# Side-chain replacements in a minibinder against an Odoribacter lipocalin-like protein

A methionine projects from a helix of the target, a lipocalin-like domain-containing protein from Odoribacter, and meets tyrosine, isoleucine and methionine side chains on a 63-residue, three-helix minibinder.

Target sequence: MALGSHAETPEKKIIGKWYNPHTYRMSGELKGFQFKKGGKCKALGIKILDLKTWKIKDGNLIIEGDRLPQEPGEERSEYRTVEKIEILRNDSLRVLIAPPSRMGFLYVKKNKLPERQKENVSILNTQIM

Starting binder: MEEALEEISELFKKHGYDAKLARKTFRDFLKKYKDIIKDYEPEEVDEMFFSYAREVLDRKRSQ

Co-folded model of the target and the binder:
């Protein structure tokens, strides 16, 4: 075994900012998560979430924090997700929200976001209507 | 998309919401993004729907 040949740990690879490319395609919004050393994290562009911590246990990404009140009279409530890591590479992260369901979310580094589409479809709708 | 709707319906049931909410979420997604999603492959549209549906679920209170 050669020195320095060990793979980077998931905890090291996940550090940084990750964005949902599909949300970006749909609305141009930069939404996702920032994972920091020491198990702290932030929501990016998701105003209803005040995230606090993350950890990886048994291949699951565990995120904890609070959901903020959205209407008068609502209270702050707990927010917690446990999502199985399906893919974690240098620039792509895919998680499964409810195995065995195939529903999953892809996140990418900012420089891997697709080019945002122009809104020429609304012009066509105006002409059709 | 039928398979994606089924997946969302099951997730919504786990959080105490019936299939009517999942079907409404799907119709709302299609109505709002109809003109955008036609430029993408079906698998990509499914993931767009998943992202939309998660935002709906995240806004709802857990039971």
């Amino acid at each position: 075994m050669a020195l320095g040949s060990h793979a980077e740990t998931p905890e090291k690879k996940i550090i940084g900012k990750w964005y949902n490319p599909h949300t970006y395609r749909m609305s141009g919004e930069l939404k996702g998560f920032q994972f920091k050393k020491g198990g702290k994290c932030k929501a990016l562009g998701i105003k209803i979430l005040d995230l606090k911590t993350w950890k990886i246990k048994d291949g699951n990404l565990i995120i904890e924090g609070d959901r903020l009140p959205q209407e008068p009279g609502e209270e702050r409530s707990e927010y917690r997700t446990v999502e199985k890591i399906e893919i974690l590479r240098n620039d792509s992260l895919r998680v499964l929200i409810a195995p065995p369901s195939r529903m999953g979310f892809l996140y990418v580094k900012k420089n891997k976001l697709p080019e945002r589409q122009k809104e020429n479809v609304s012009i066509l709708n105006t002409q059709i209507m | 998309m039928e398979e994606a709707l089924e997946e969302i319906s099951e997730l919504f049931k786990k959080h105490g919401y019936d299939a009517k909410l999942a079907r409404k979420t799907f119709r709302d997604f299609l109505k709002k993004y109809k003109d955008i999603i036609k430029d993408y492959e079906p698998e990509e549209v499914d993931e767009m729907f998943f992202s939309y549906a998660r935002e709906v679920l995240d806004r709802k209170r857990s039971q």

Every structure and binding outcome here is a prediction, with no measured affinity behind it. Each variant is built on, and compared with, the best binder so far, called the template. Replaced residues always belong to the binder.

## Variant 1: phenylalanine in place of Leu11, glutamate in place of Asp35

Leu11, on helix 1, rests against target Ile97 and Met103, while Asp35 on helix 2 has no lasting contact. Predicted binding is about the same, so the template stays. Phe11 touches the same pair, suggesting that this hydrophobic patch has room for a ring.

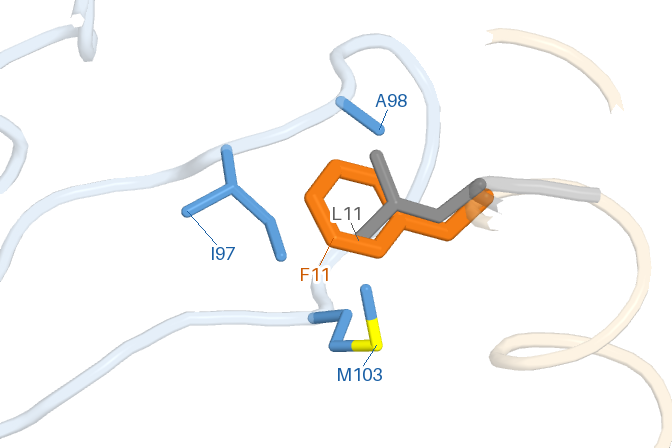
Phenylalanine (orange) in place of Leu11 (gray), with target Ile97, Ala98 and Met103 in blue. Only one of the repeated predictions is pictured each time, with dashes for its possible hydrogen bonds; some don't hold up in repeat predictions, and the text doesn't count them.

## Variant 2: tyrosine in place of both Leu11 and Phe50

Leu11 and helix 3's Phe50 both lean on target Met103. With the tyrosines, predicted binding is stronger, and this becomes the template. Both keep their predecessors' partners, while hydrogen bonds to target Ser101 and Tyr107 disappear elsewhere. The contacts do not explain the gain, and neither replacement can be credited alone.

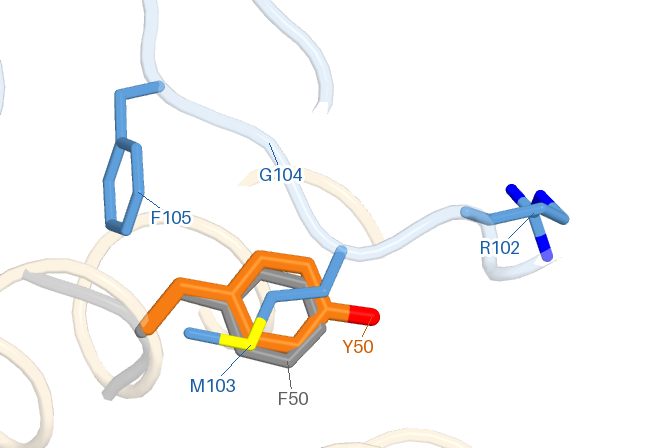
Tyrosine in place of Phe50, near target Met103 and Phe105.

## Variant 3: asparagine in place of Ile36

Ile36, on helix 2, lies against target Met26. Predicted binding becomes much weaker. Asn36 hydrogen-bonds to target Gln117 instead, and binder Met48 loses target Arg25. A polar amide is probably poor cover for a greasy methionine.

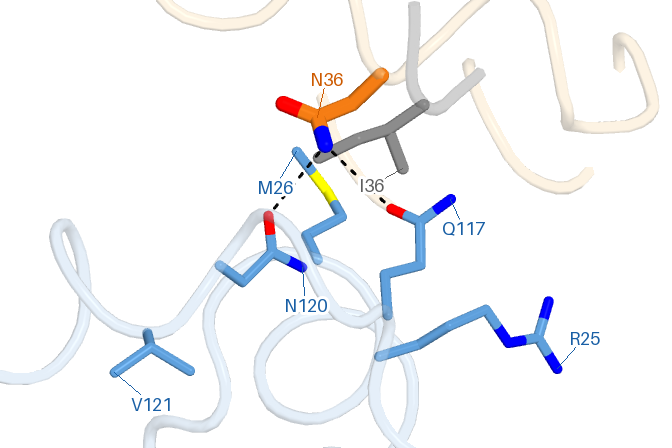
Asparagine in place of Ile36, with target Met26 and Gln117.

## Variant 4: alanine in place of Glu47

Glu47, on helix 3, touches and hydrogen-bonds to target His22 and forms a salt bridge with target Arg94. Trimming it strengthens predicted binding, so Ala47 joins the template. Alanine still touches His22, and binder Tyr50 gains target Arg102. Perhaps the polar contacts do not repay the cost of stripping water from a carboxylate.

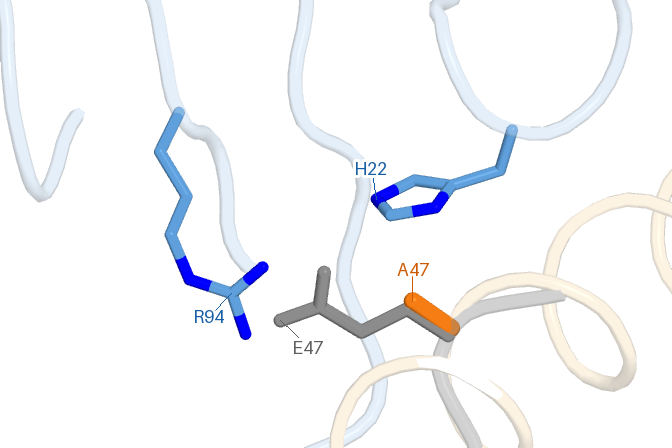
Alanine in place of Glu47, with target His22 and Arg94.

## Variant 5: glutamine in place of Glu7

Glu7, on helix 1, lies against target Arg102 and hydrogen-bonds to its backbone. Predicted binding hardly changes, and the template stands. Gln7 bonds to the backbone of target Met103 instead, plausibly an even trade, and binder Tyr50 loses Arg102.

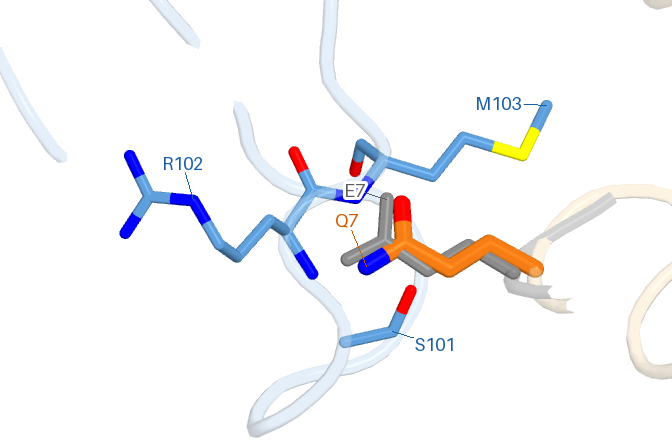
Glutamine in place of Glu7, beside target Ser101, Arg102 and Met103.

## Variant 6: glutamine in place of Glu7, leucine in place of Ile36, tyrosine in place of Met48

Glu7 meets target Arg102, Ile36 meets target Met26, and helix 3's Met48 nestles among target His22, Arg25 and Met26. Predicted binding is far weaker, and the binder cannot be placed reliably. Since Gln7 alone is tolerated, suspicion falls on the replacements around Met26.

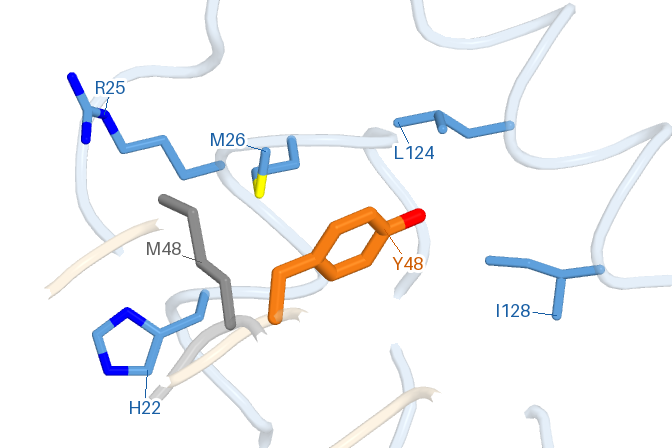
Tyrosine in place of Met48, with target His22, Arg25 and Met26.

## Variant 7: tryptophan in place of Glu44, phenylalanine in place of Arg61, glutamine in place of Ser62

On helix 3, Glu44 forms a salt bridge with target Arg25, Arg61 grazes target Tyr79 and Arg80, and Ser62 hydrogen-bonds to target Glu74. The result is much weaker predicted binding. The binder docks differently, with Trp44 against target residues including Lys31, Phe105 and Tyr107, and the other two replacements disengaged. Losing the salt bridge may contribute, though this variant cannot separate the causes.

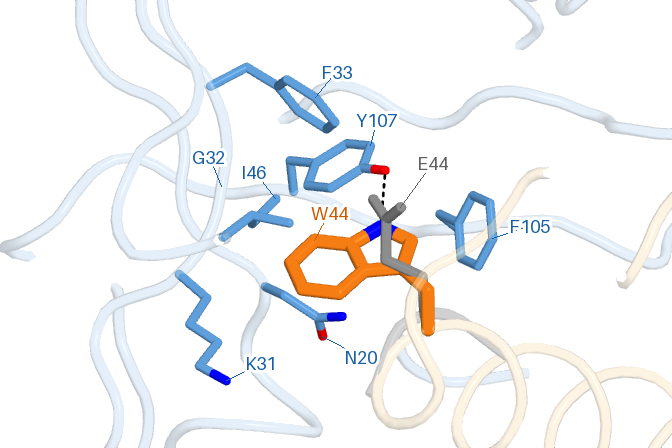
Tryptophan in place of Glu44, near target Lys31, Phe105 and Tyr107, with the old binder overlaid on the new pose.

## Variant 8: alanine in place of Lys14, histidine in place of Tyr33

Lys14 on helix 1 brushes target Ala98, and Tyr33 on helix 2 presses against target Met26. Predicted binding weakens sharply, leaving no trustworthy arrangement to inspect. The smaller, more polar histidine may cover Met26 poorly.

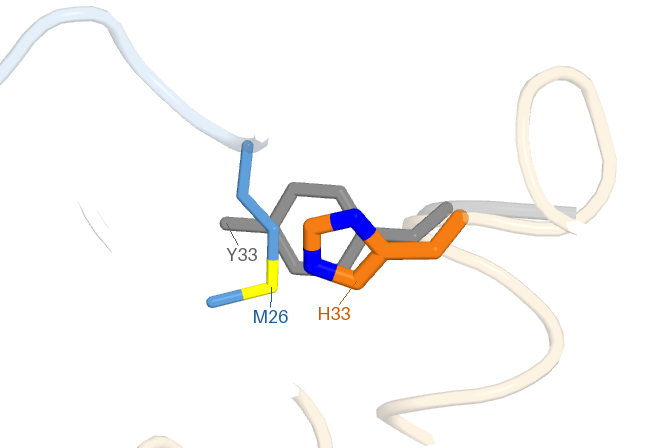
Histidine in place of Tyr33, by target Met26, with the variant overlaid on the template's pose.

## Variant 9: leucine in place of both Ile36 and Asp58, proline in place of Ser62

Ile36 touches target Met26, Ser62 bonds to target Glu74, and helix 3's Asp58 hydrogen-bonds to target Tyr79 and, through its backbone, Arg67. Predicted binding stays roughly level, so nothing is carried forward. Leu36 keeps Met26, and Leu58 settles against target Ile48, Leu49 and Tyr79. The loss of contacts with target Glu74 and Arg102 may offset that added hydrophobic packing.

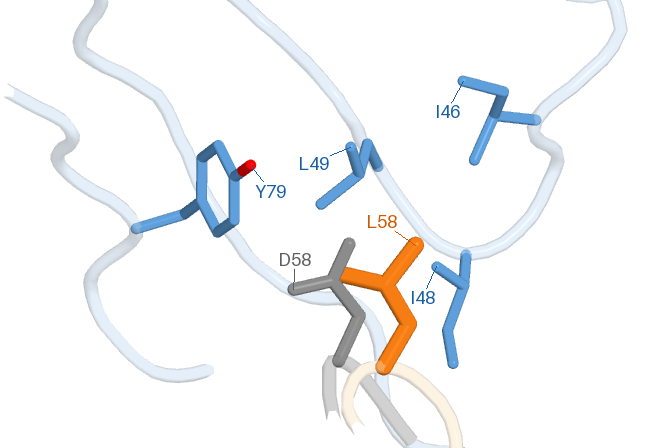
Leucine in place of Asp58, with target Ile48, Leu49 and Tyr79.

## Variant 10: tyrosine in place of Met48

Met48 spans target His22, Arg25 and Met26. This replacement alone makes predicted binding much weaker. The binder adopts another orientation, in which Tyr48 has no stable partner. A rigid ring probably cannot follow the surface as flexible methionine does.

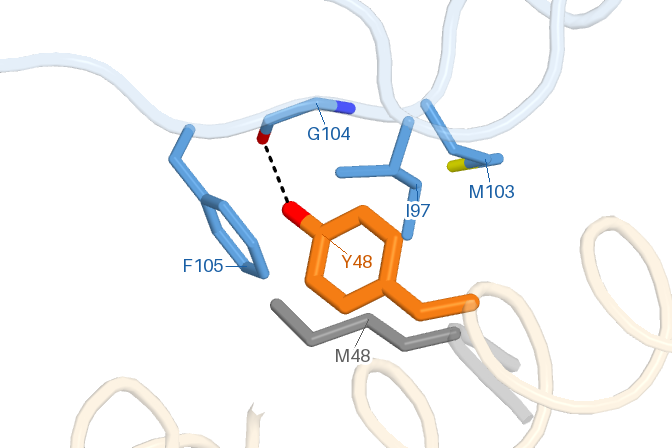
Tyrosine in place of Met48, with target Ile97, Met103 and Phe105, and the old binder overlaid on the new pose.

## Variant 11: glutamine in place of Glu7, leucine in place of both Glu10 and Asp58

Glu7 contacts target Arg102, Glu10 on helix 1 has no regular partner, and Asp58 bonds to target Tyr79 and Arg67. Predicted binding is stronger, and all three replacements enter the template.

Gln7 hydrogen-bonds to target Ser101 and the Arg102 backbone, Leu10 covers target Pro100 and Ser101, and binder Lys14 reaches the backbone of target Pro99. Leu58 again meets target Ile48, Leu49 and Tyr79, keeping its backbone bond to Arg67. Exchanging carboxylates for neutral side chains plausibly suits both surfaces, but the gain belongs to the combination.

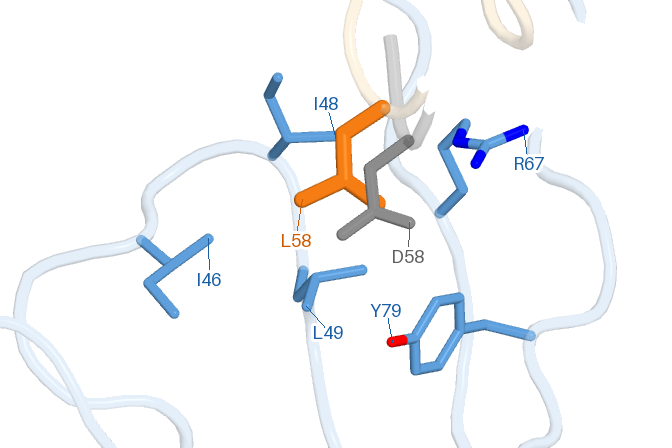
Leucine in place of Asp58, among target Ile48, Leu49, Arg67 and Tyr79.

## Variant 12: tyrosine in place of Met48

In the updated template, Met48 still contacts target His22, Arg25 and Met26. Predicted binding is again far weaker. The binder shifts, Tyr48 meets target Thr23, Met26, Ser27 and Ile128, and binder Tyr33 loses Met26. The ring seems to disturb its neighbours' fit.

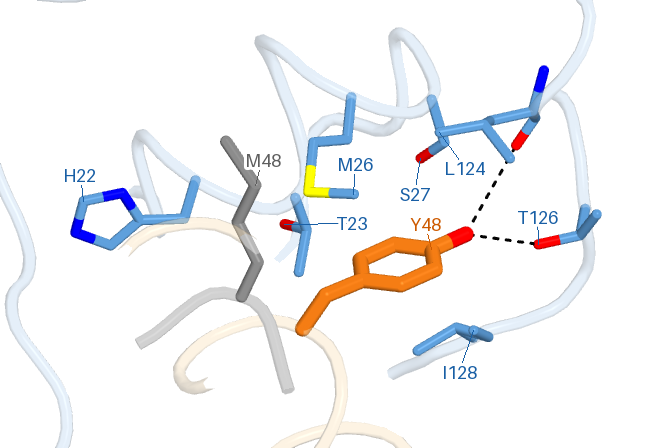
Tyrosine in place of Met48, with target Thr23, Met26, Ser27 and Ile128.

## Variant 13: histidine in place of Tyr33, tyrosine in place of Met48

Both original side chains lie against target Met26. Replacing them greatly weakens predicted binding. His33 makes no lasting contact, and Tyr48 sits on target Thr23, Met26 and Ser27. A smaller ring at 33 apparently does not compensate for a bulkier residue at 48.

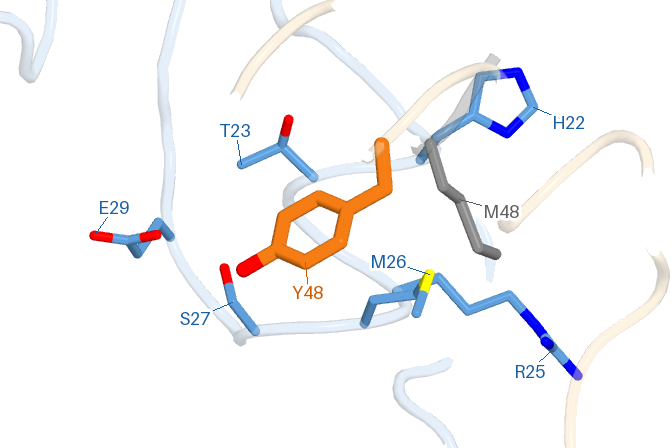
Tyrosine in place of Met48, near target Thr23, Met26 and Ser27.

## Variant 14: alanine in place of Lys14, leucine in place of Tyr17

Lys14 bonds to the backbone of target Pro99, while Tyr17, in a loop, has no consistent contact. Predicted binding is essentially unchanged, and the template is retained. Ala14 only skims target Pro100 and Leu17 stays unengaged, so the lysine's hydrogen bond looks dispensable. That makes His33 the likelier culprit in variant 8.

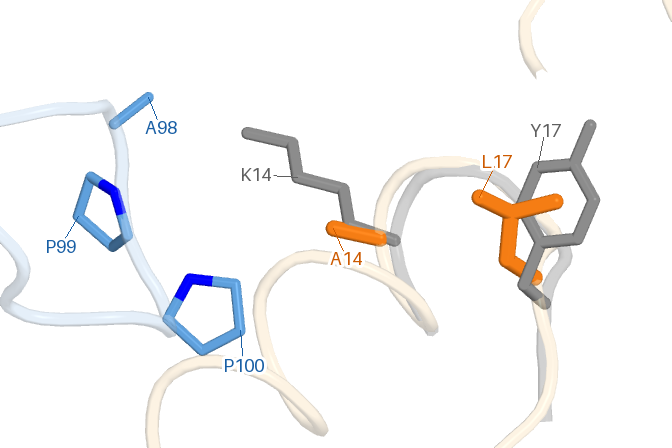
Alanine in place of Lys14 and leucine in place of Tyr17, with target Ala98, Pro99 and Pro100.

## Variant 15: leucine in place of both Ile36 and Arg59

Ile36 rests on target Met26, and helix 3's Arg59 just reaches target Ile48. Here predicted binding is weaker. Both leucines keep those contacts, but binder Gln7 loses target Arg102 and its own backbone bond to target Ser101. Nothing local explains the decline.

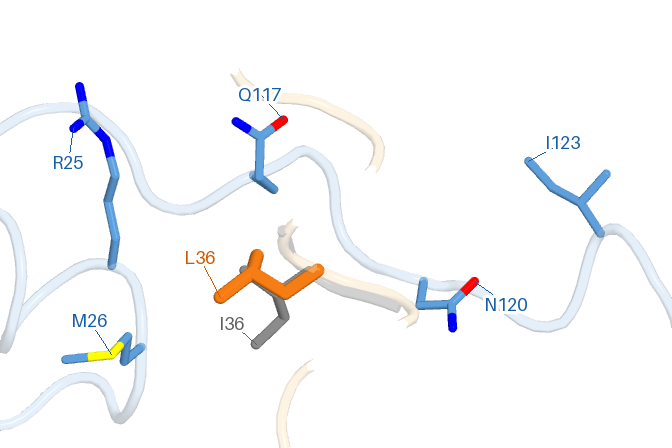
Leucine in place of Ile36, near target Arg25 and Met26.

## Variant 16: asparagine in place of His15, tyrosine in place of Met48

His15 on helix 1 has no settled partner, whereas Met48 sits among target His22, Arg25 and Met26. Much weaker predicted binding follows. Asn15 remains unengaged, Tyr48 touches target Met26 and Leu124, and binder Tyr33 and Ser51 lose target Met26 and Asn20, respectively. Tyrosine is probably enough to account for this.

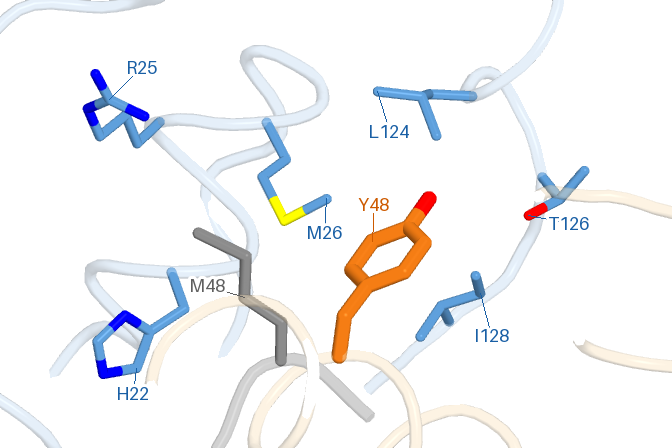
Tyrosine in place of Met48, with target Met26 and Leu124.

## Variant 17: leucine in place of Ile36

Ile36, against target Met26, now changes alone. Predicted binding weakens. Leu36 keeps Met26, but binder Gln7 loses the same contacts as in variant 15. Moving the side chain's branch point may subtly alter how the binder sits, a cost that could have masked a benefit in variant 9.

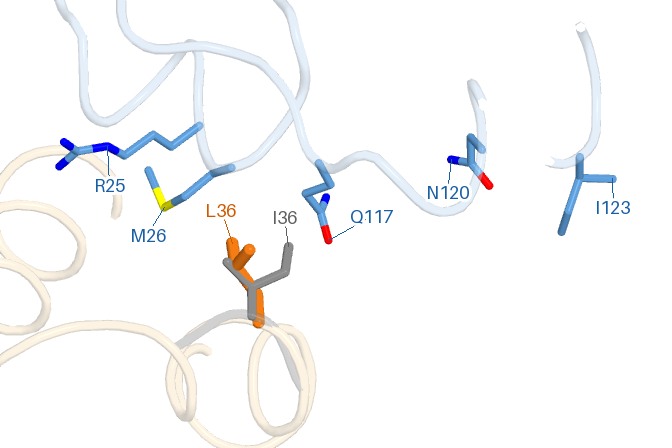
Leucine in place of Ile36, with target Arg25, Met26 and Ile123.

## Variant 18: glutamine in place of Glu44

Glu44 pairs with target Arg25. With the neutral amide, predicted binding is far weaker. Gln44 merely grazes target His22, and binder Gln7 loses target Arg102 and one bond to Ser101. Because glutamine is nearly the same size as glutamate, the missing charge is the likely cause.

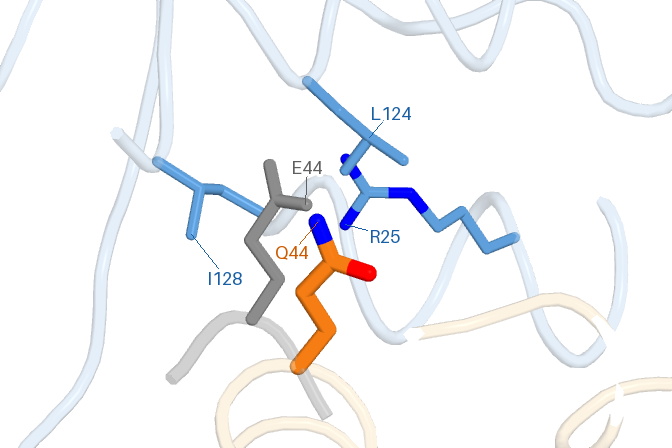
Glutamine in place of Glu44, with target Arg25, Leu124 and Ile128.

## Variant 19: tyrosine in place of Met48, methionine in place of Arg61

Met48 contacts target His22, Arg25 and Met26, while Arg61 lightly brushes target Arg67 and Glu74. Predicted binding comes out much weaker. The binder shifts, Tyr48 moves onto target Thr23, Met26 and Ser27, and binder Leu10 leaves target Pro100. A backbone hydrogen bond from Met61 to Arg67 apparently cannot make up for the tyrosine.

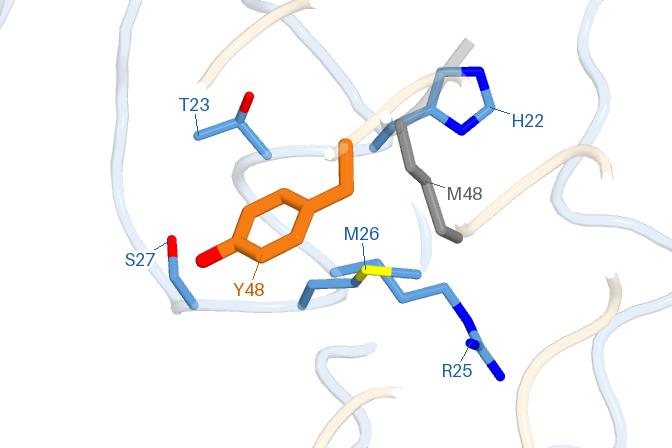
Tyrosine in place of Met48, beside target Thr23, Met26 and Ser27.

## The resulting design and what the target wants

Variant 11 is the best overall, with far stronger predicted binding than the start and a confidently modelled interface. It carries Gln7, Leu10, Tyr11, Ala47, Tyr50 and Leu58.

Final binder: MEEALEQISLYFKKHGYDAKLARKTFRDFLKKYKDIIKDYEPEEVDAMFYSYAREVLLRKRSQ

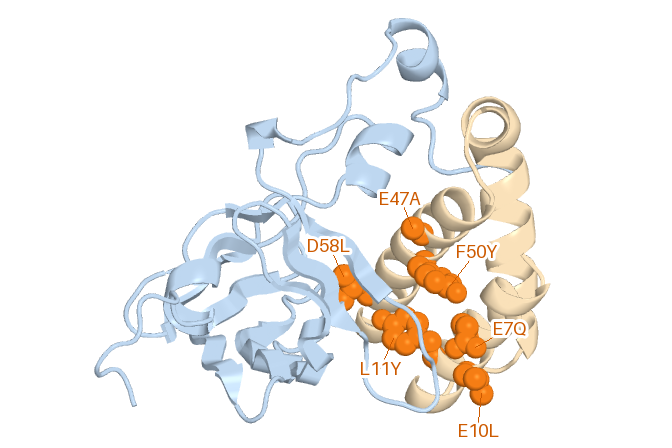
The final complex, with the target pale blue, the binder pale orange and side chains that differ from the start as orange spheres.

The predictions favor a close hydrophobic fit around target Met26, supplied by binder Tyr33, branched Ile36 and flexible Met48. Next to it, they favor a negative charge at binder position 44 facing target Arg25, and a small alanine at 47 against target His22.

Around target Met103, the preferred binder has tyrosines at 11 and 50, with Gln7 hydrogen-bonding to the loop and Leu10 covering target Pro100. Binder Leu58 adds nonpolar contact with target Ile48, Leu49 and Tyr79. These five replacements are supported only in combinations, while binder positions 14, 17 and 35 appear tolerant.

The predictions argue against tyrosine at 48, asparagine or even leucine at 36, removing the charge at 44 and, less certainly, histidine at 33.